Recognition of an ester cyclase by a minibinder

The target was an ester cyclase from Actinomycetota, possibly one domain of a larger protein. Its site comprised a largely nonpolar stretch of β-strands, bordered by helices and loops bearing charged side chains.

Target sequence: MAQADSPDETGATGKHLVRRLIDEVMNGGRLDVLEELYAPESVVAARRWIEPFRVAFPDVHMEIVTLVAEYAVVAGRFRCSATHLGSWRGRAATGRRFRNVDEAYFFTIRDRRIASAWGLEDNDRRRRHLGM

Starting binder sequence: DDDDDRRRSRDLLLRLFRYALDILQNYGNSFDFFFFGSDDDDDDFDDFDDDDERRRAQQAFRDFLREMIALLERR

The two are predicted to dock like this:
């Protein structure tokens, strides 16, 4: 049984990277892990995306609803919940909580790392929950 | 079993791409959309402060989704 680089192996690697992103970085707060998950040219962008969110919502919990891959693309649906404990989008912490906000992301994998992603977030619902 | 799993995965992926395309077309004011990656990509992903910038990004996202759908529907 050979373990050659196949579309299935690339997809499994990509899903593993996204699971680590969710579990270790988003839920666990380990921003140092980003350098292991993202292509070197994308790490700065990923940190600039994630770090302010973690500052605003340090208790964030993201649930993986669906995670699927085809070779170099990993798609996921997530539910996000947190308490507004830091500044977010120019608004000081409200102390309010949002729950189960829908997000979807489409990650492109290159060289066994996340190179880019398109994302969708129901931020209208998030803002409503926070009174924004 | 493996063939069934691959077919199931492709079907699910197609559903996710179509779900996203539907959101962009019908719920674009309710959902925010983002892109990040490459060397000089930075915080342009976030709100797309400029209406022209937002329109261009939304079209690029739709184009990406349509390309992925087309690829998966080919044999």
């Amino acid at each position: 049984m050979a373990q050659a680089d196949s579309p299935d192996e690339t997809g499994a690697t990509g899903k593993h990277l996204v699971r680590r992103l969710i579990d270790e970085v988003m839920n666990g707060g380990r921003l140092d892990v980003l350098e292991e998950l993202y292509a070197p040219e994308s790490v700065v962008a990923a940190r600039r995306w994630i770090e302010p969110f973690r500052v605003a919502f340090p208790d964030v919990h993201m649930e993986i609803v669906t995670l699927v891959a085809e070779y170099a693309v990993v798609a996921g649906r997530f539910r996000c919940s947190a308490t507004h404990l830091g500044s977010w989008r120019g608004r000081a912490a409200t102390g309010r909580r949002f729950r189960n906000v829908d997000e979807a992301y489409f990650f492109t994998i290159r060289d066994r790392r996340i190179a880019s992603a398109w994302g969708l977030e129901d931020n209208d619902r998030r803002r409503r929950h926070l009174g924004m | 079993d493996d063939d069934d799993d691959r077919r199931r995965s492709r079907d699910l992926l197609l559903r996710l791409f179509r779900y996203a395309l539907d959101i962009l077309q019908n719920y674009g004011n309710s959902f925010d959309f983002f892109f990040f990656g490459s060397d000089d990509d930075d915080d342009d992903f976030d709100d797309f402060d400029d209406d022209d910038e937002r329109r261009r990004a939304q079209q690029a996202f739709r184009d990406f989704l349509r390309e992925m759908i087309a690829l998966l529907e080919r044999r």

The 75-residue binder laid two helices on the site and paired a strand with the target's backbone at A117, G119 and E121. All structures and binding changes were computed, with no laboratory measurement. Each mutant was made from the baseline, the best design up to that point, and compared with it.

F31Y added a hydroxyl to a binder loop residue that lay against target L120, E121 and D122. The mutation was predicted to be neutral. Tyrosine kept the same partners, suggesting that the ring mattered and the hydroxyl added little.

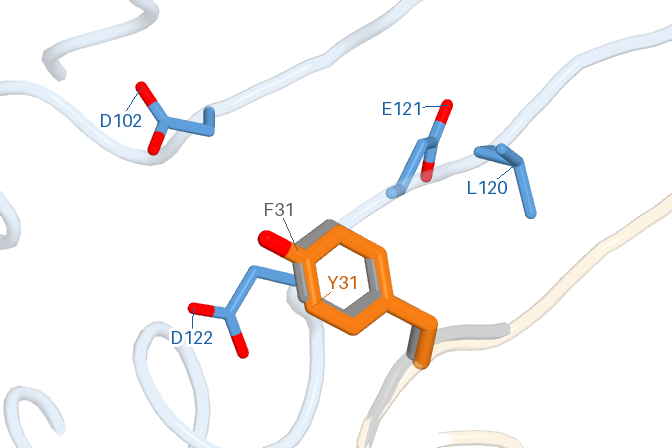
F31Y near target D102 and L120 to D122, with the old side chain gray, the new one orange and target residues blue. These views use one predicted model apiece and draw its polar contacts as dashes; a bond that most other predictions lack is treated as absent in the text.

D39N removed the charge from a loop residue that grazed target E41. Computed binding held steady. Asparagine packed against E41 and made a backbone hydrogen bond with it, to no evident advantage.

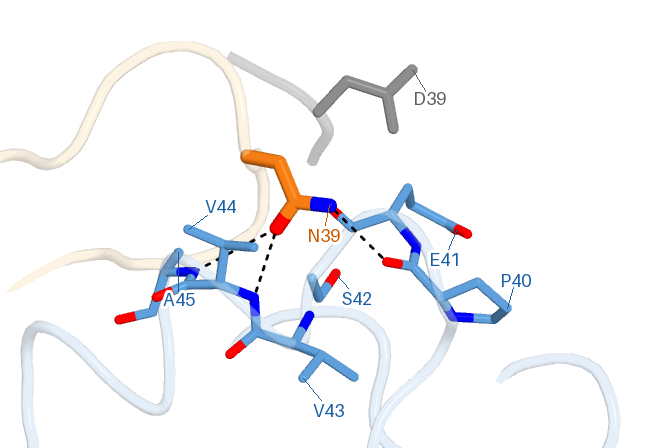
D39N beside target residues P40 to A45.

S9A, L12F and D32I were combined. In the binder's first helix, S9 skimmed target V68 and A69, and L12 rested on V68. In the strand, D32 formed salt bridges with target R89 and R127 and hydrogen bonds with N123 and the E121 backbone. The mutant came out far behind in the prediction, with no reliable binding geometry. Isoleucine cannot form salt bridges, a plausible cause, although no mutation was isolated.

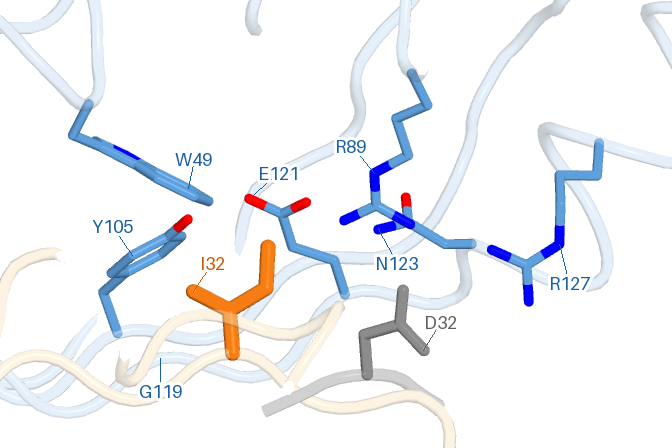
D32I, overlaid on the baseline pose, near target R89, E121, N123 and R127.

R10E, L24F and F61A altered both helices. R10 had no lasting partner, L24 touched target L120, and F61 sat against target F106, W118, G119 and L120. Computed binding fell steeply, and the binder could not be placed with confidence. Losing the ring at 61 may have left a cavity, but the other mutations could have contributed.

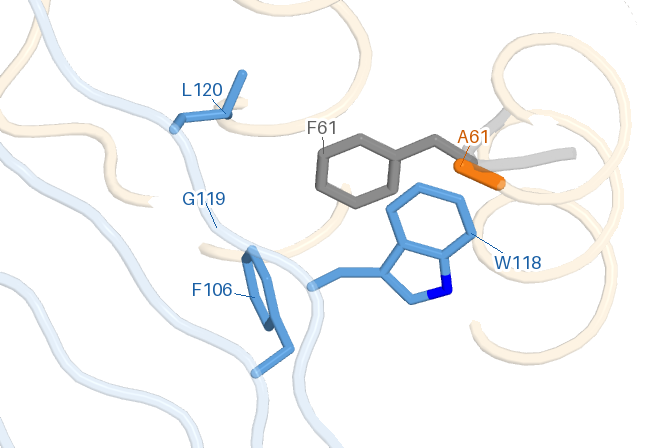
F61A, overlaid on the baseline pose, with target F106, W118, G119 and L120.

D41N neutralized a binder loop residue that had no regular contact with the target. It came out level in the prediction, and the asparagine likewise found no partner.

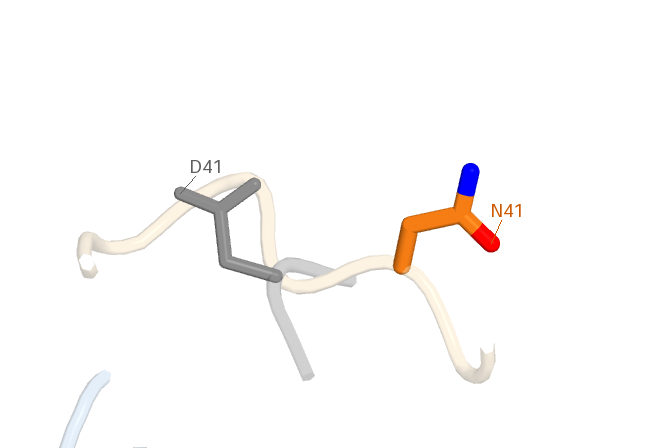
D41N, with no target residue close enough to be drawn.

S38E replaced a loop serine that shared a backbone hydrogen bond with target S42. The predicted effect was neutral. Glutamate formed a salt bridge with target R110 but pressed against the like-charged E41, while binder F36 lost its packing on target Y38 and A117. Gains and losses may have cancelled.

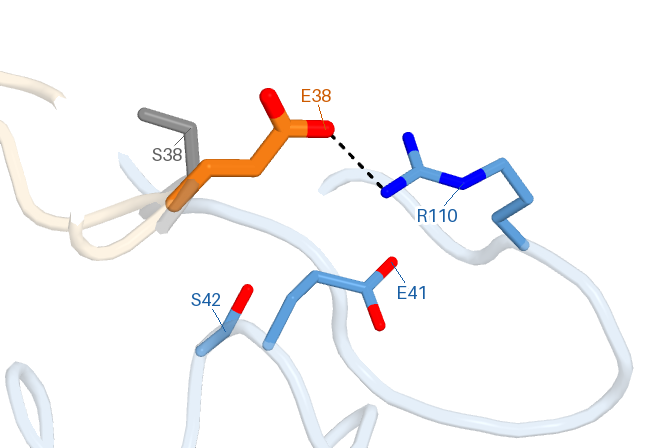
S38E with target E41, S42 and R110.

F61W enlarged the second-helix ring that met target F106, W118, G119 and L120. This was predicted to be strongly deleterious, and no trustworthy complex emerged. The space probably could not accommodate an indole.

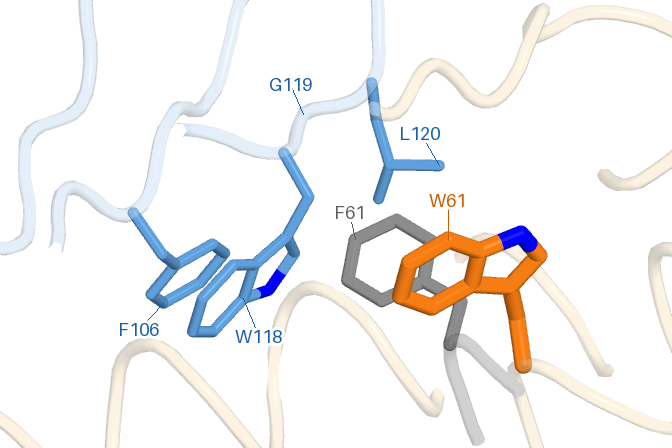
F61W with target F106, W118, G119 and L120.

R10K exchanged basic residues at a first-helix position without a stable target contact. Computed binding was essentially unchanged. Lysine remained unengaged, and new contacts of binder F64 and M68 with target V73 brought no apparent benefit.

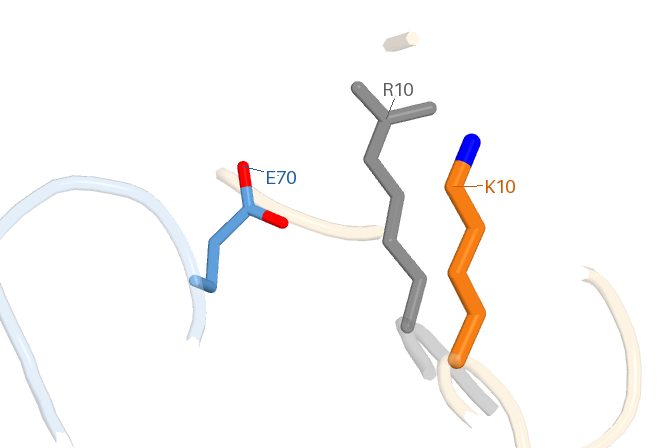
R10K near target E70.

F61P put proline in place of the ring lying on target F106 and W118 to L120. The mutant fell far behind in the prediction and lacked a dependable pose. Proline both removes aromatic surface and disrupts helices. Together with F61W, this suggested a requirement for a closely fitting side chain on an intact helix.

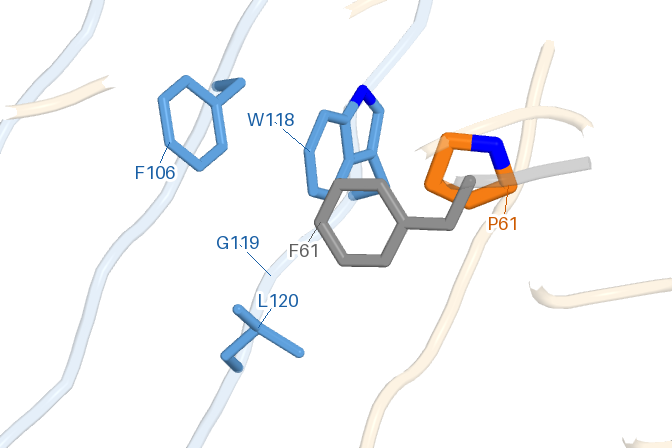
F61P with target F106, W118, G119 and L120.

F31T substituted a small polar residue for the ring on target L120, E121 and D122. Computed binding went down. Threonine only brushed L120. Binder F33 gained packing on target W118, but binder L16 lost target A75, I23 lost L120, and S30 lost its backbone hydrogen bond to D124. The ring apparently helped to seat its neighbors.

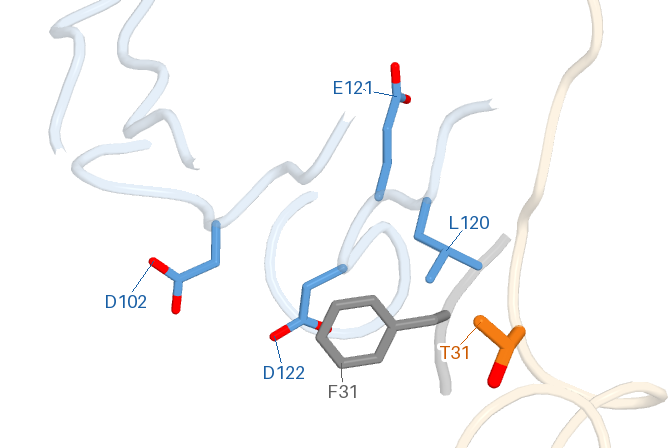
F31T with target D102, L120, E121 and D122.

L13F, F17W and F64V changed three nonpolar helix residues. L13 contacted target V68, E70 and A75, F17 contacted V73 and F106, and F64 contacted F106 and W118. The combination was predicted to be severely deleterious, leaving the binding mode unresolved. Crowding at 13 and 17 or lost packing at 64 could each have been responsible.

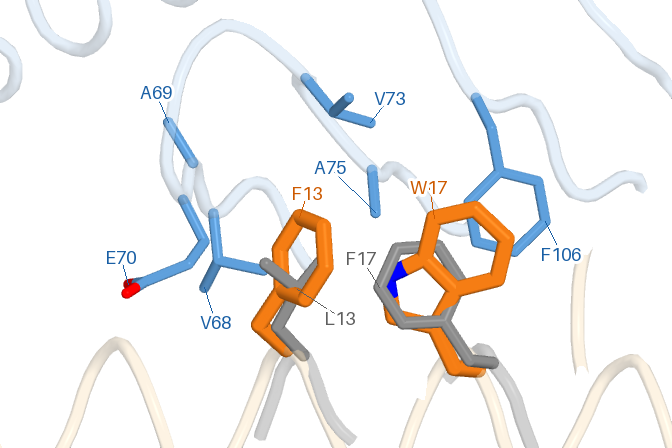
L13F and F17W near target V68, E70, V73, A75 and F106.

F31W placed a larger ring where phenylalanine covered target L120, E121 and D122. It came out ahead in the prediction and became the baseline. Tryptophan retained those partners and reached target D102, while binder S30 gained packing on D124. With tyrosine neutral and threonine deleterious in the predictions, this position seemed to reward broad aromatic coverage.

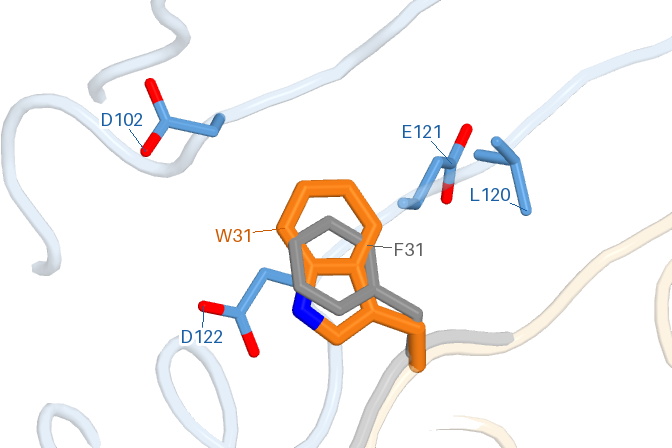
F31W with target D102, L120, E121 and D122.

F64W enlarged a second-helix ring resting on target F106 and W118. Computed binding went up, and the mutation joined F31W in the baseline. Tryptophan had the same partners, and binder L65 lost its contact with F106, so the contacts alone did not explain the gain. The indole may have covered the aromatic pair more fully, with room that position 61 seemed to lack.

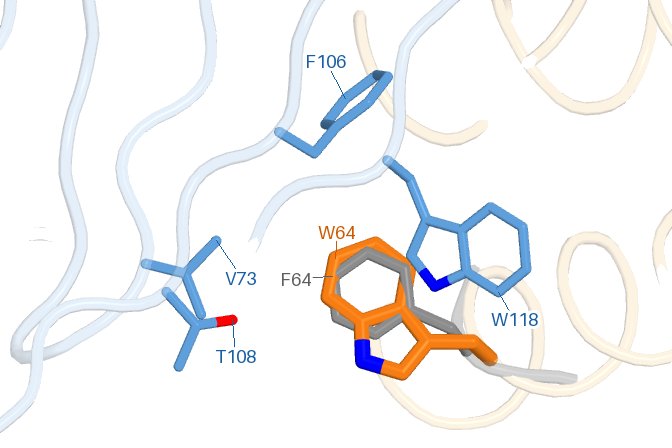
F64W with target V73, F106, T108 and W118.

R6E reversed the charge of a first-helix residue that formed a salt bridge with target D8. The mutation was predicted to be neutral, even though it brought two acids close together. This pairing near the ends of both chains probably contributed little.

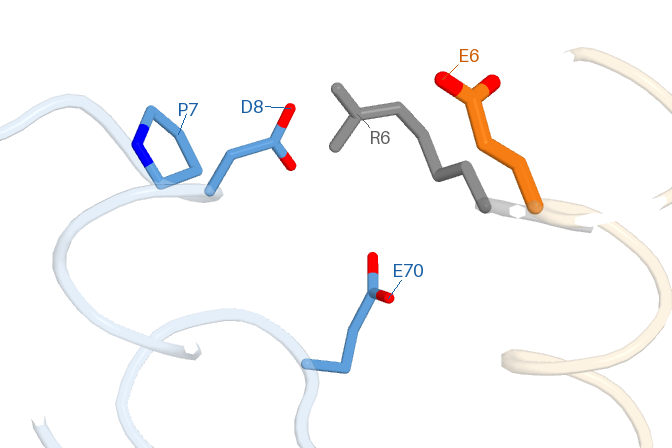
R6E with target P7, D8 and E70.

L13M, S30K and A57L were introduced together. L13 lay on target V68, E70 and A75, S30 touched D124 and hydrogen-bonded to its backbone, and A57 scarcely reached W118. The set was predicted to be beneficial, and all three entered the baseline. Methionine added target A69 and V73, lysine kept the D124 contacts, and leucine packed on W118. Binder S9 and R10 gained hydrogen bonds to target E70, and L65 regained F106, although F17 lost V73. Fuller nonpolar packing was a reasonable explanation, but credit could not be divided among the mutations.

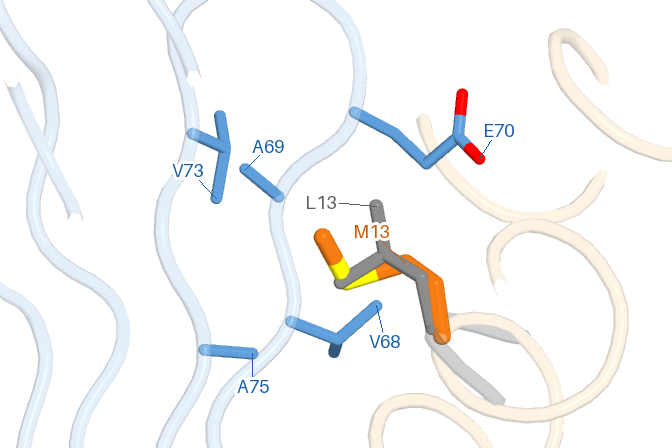
L13M with target V68, A69, E70, V73 and A75.

D40G removed a binder loop side chain that had no persistent partner. Computed binding stayed about the same. Glycine made no steady contact either, while binder F45 gained packing on target W49 and L65 lost it on F106.

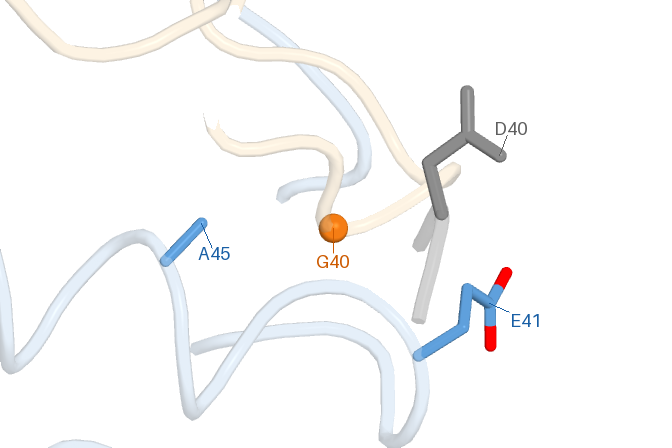
D40G near target E41 and A45.

F33S, F36W and F45H replaced three binder phenylalanines. F33 grazed target G119 and L120, F36 touched W49 and hydrogen-bonded to the A117 backbone, and F45 had no steady partner. The mutant came out even in the prediction. Serine and histidine engaged no more than their predecessors, tryptophan added packing on A117, and binder F61 picked up target G119. The backbone bond survived, which may explain the tolerance.

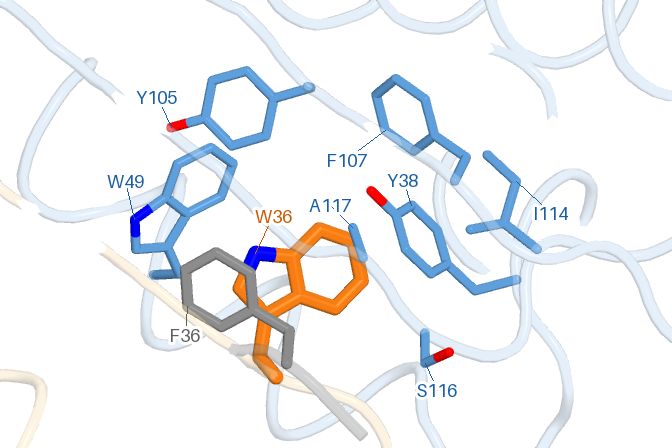
F36W near target Y38, W49, Y105 and A117.

F35H made a more polar ring of a strand residue that lay across target S116, A117 and W118. It was predicted to be neutral. Histidine kept only W118, while binder F45 gained target W49 and F61 gained G119, possibly in compensation.

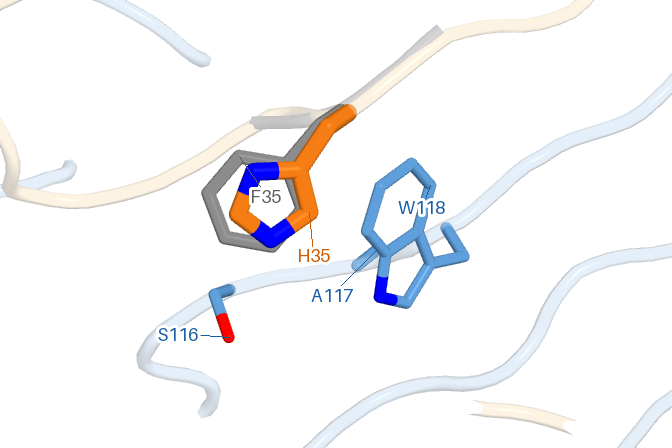
F35H with target S116, A117 and W118.

The best design carried L13M, S30K, F31W, A57L and F64W. It came out far ahead of the starting binder in the prediction, with a confidently modelled interface.

Final binder sequence: DDDDDRRRSRDLMLRLFRYALDILQNYGNKWDFFFFGSDDDDDDFDDFDDDDERRRLQQAFRDWLREMIALLERR

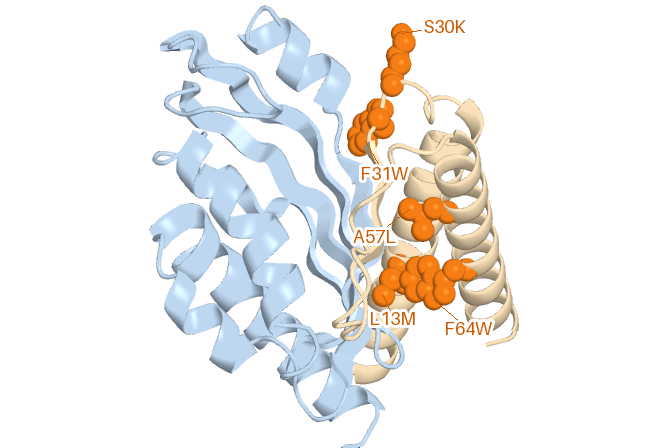
The final complex, with the target pale blue, the binder pale orange and side chains that differ from the start as orange spheres.

The predictions favored close nonpolar packing over target F106, W118 and L120, with phenylalanine at binder position 61 and tryptophan at 64. They also favored tryptophan at 31, spanning target D102 and L120 to D122. Methionine at 13, lysine at 30 and leucine at 57 were supported only as a group. Binder strand residues 32, 34 and 36 paired with the target backbone, and D32, bridging to target R89, appeared worth preserving, though it was never changed alone.

The predictions argued against tryptophan or proline at 61 and a small polar residue at 31, and less directly against alanine at 61 or bulkier rings at 13 and 17. Charge changes at binder positions 6 and 38 to 41 made little computed difference. Modelled binding to this target depended mainly on matching the size of each nonpolar side chain to the space available.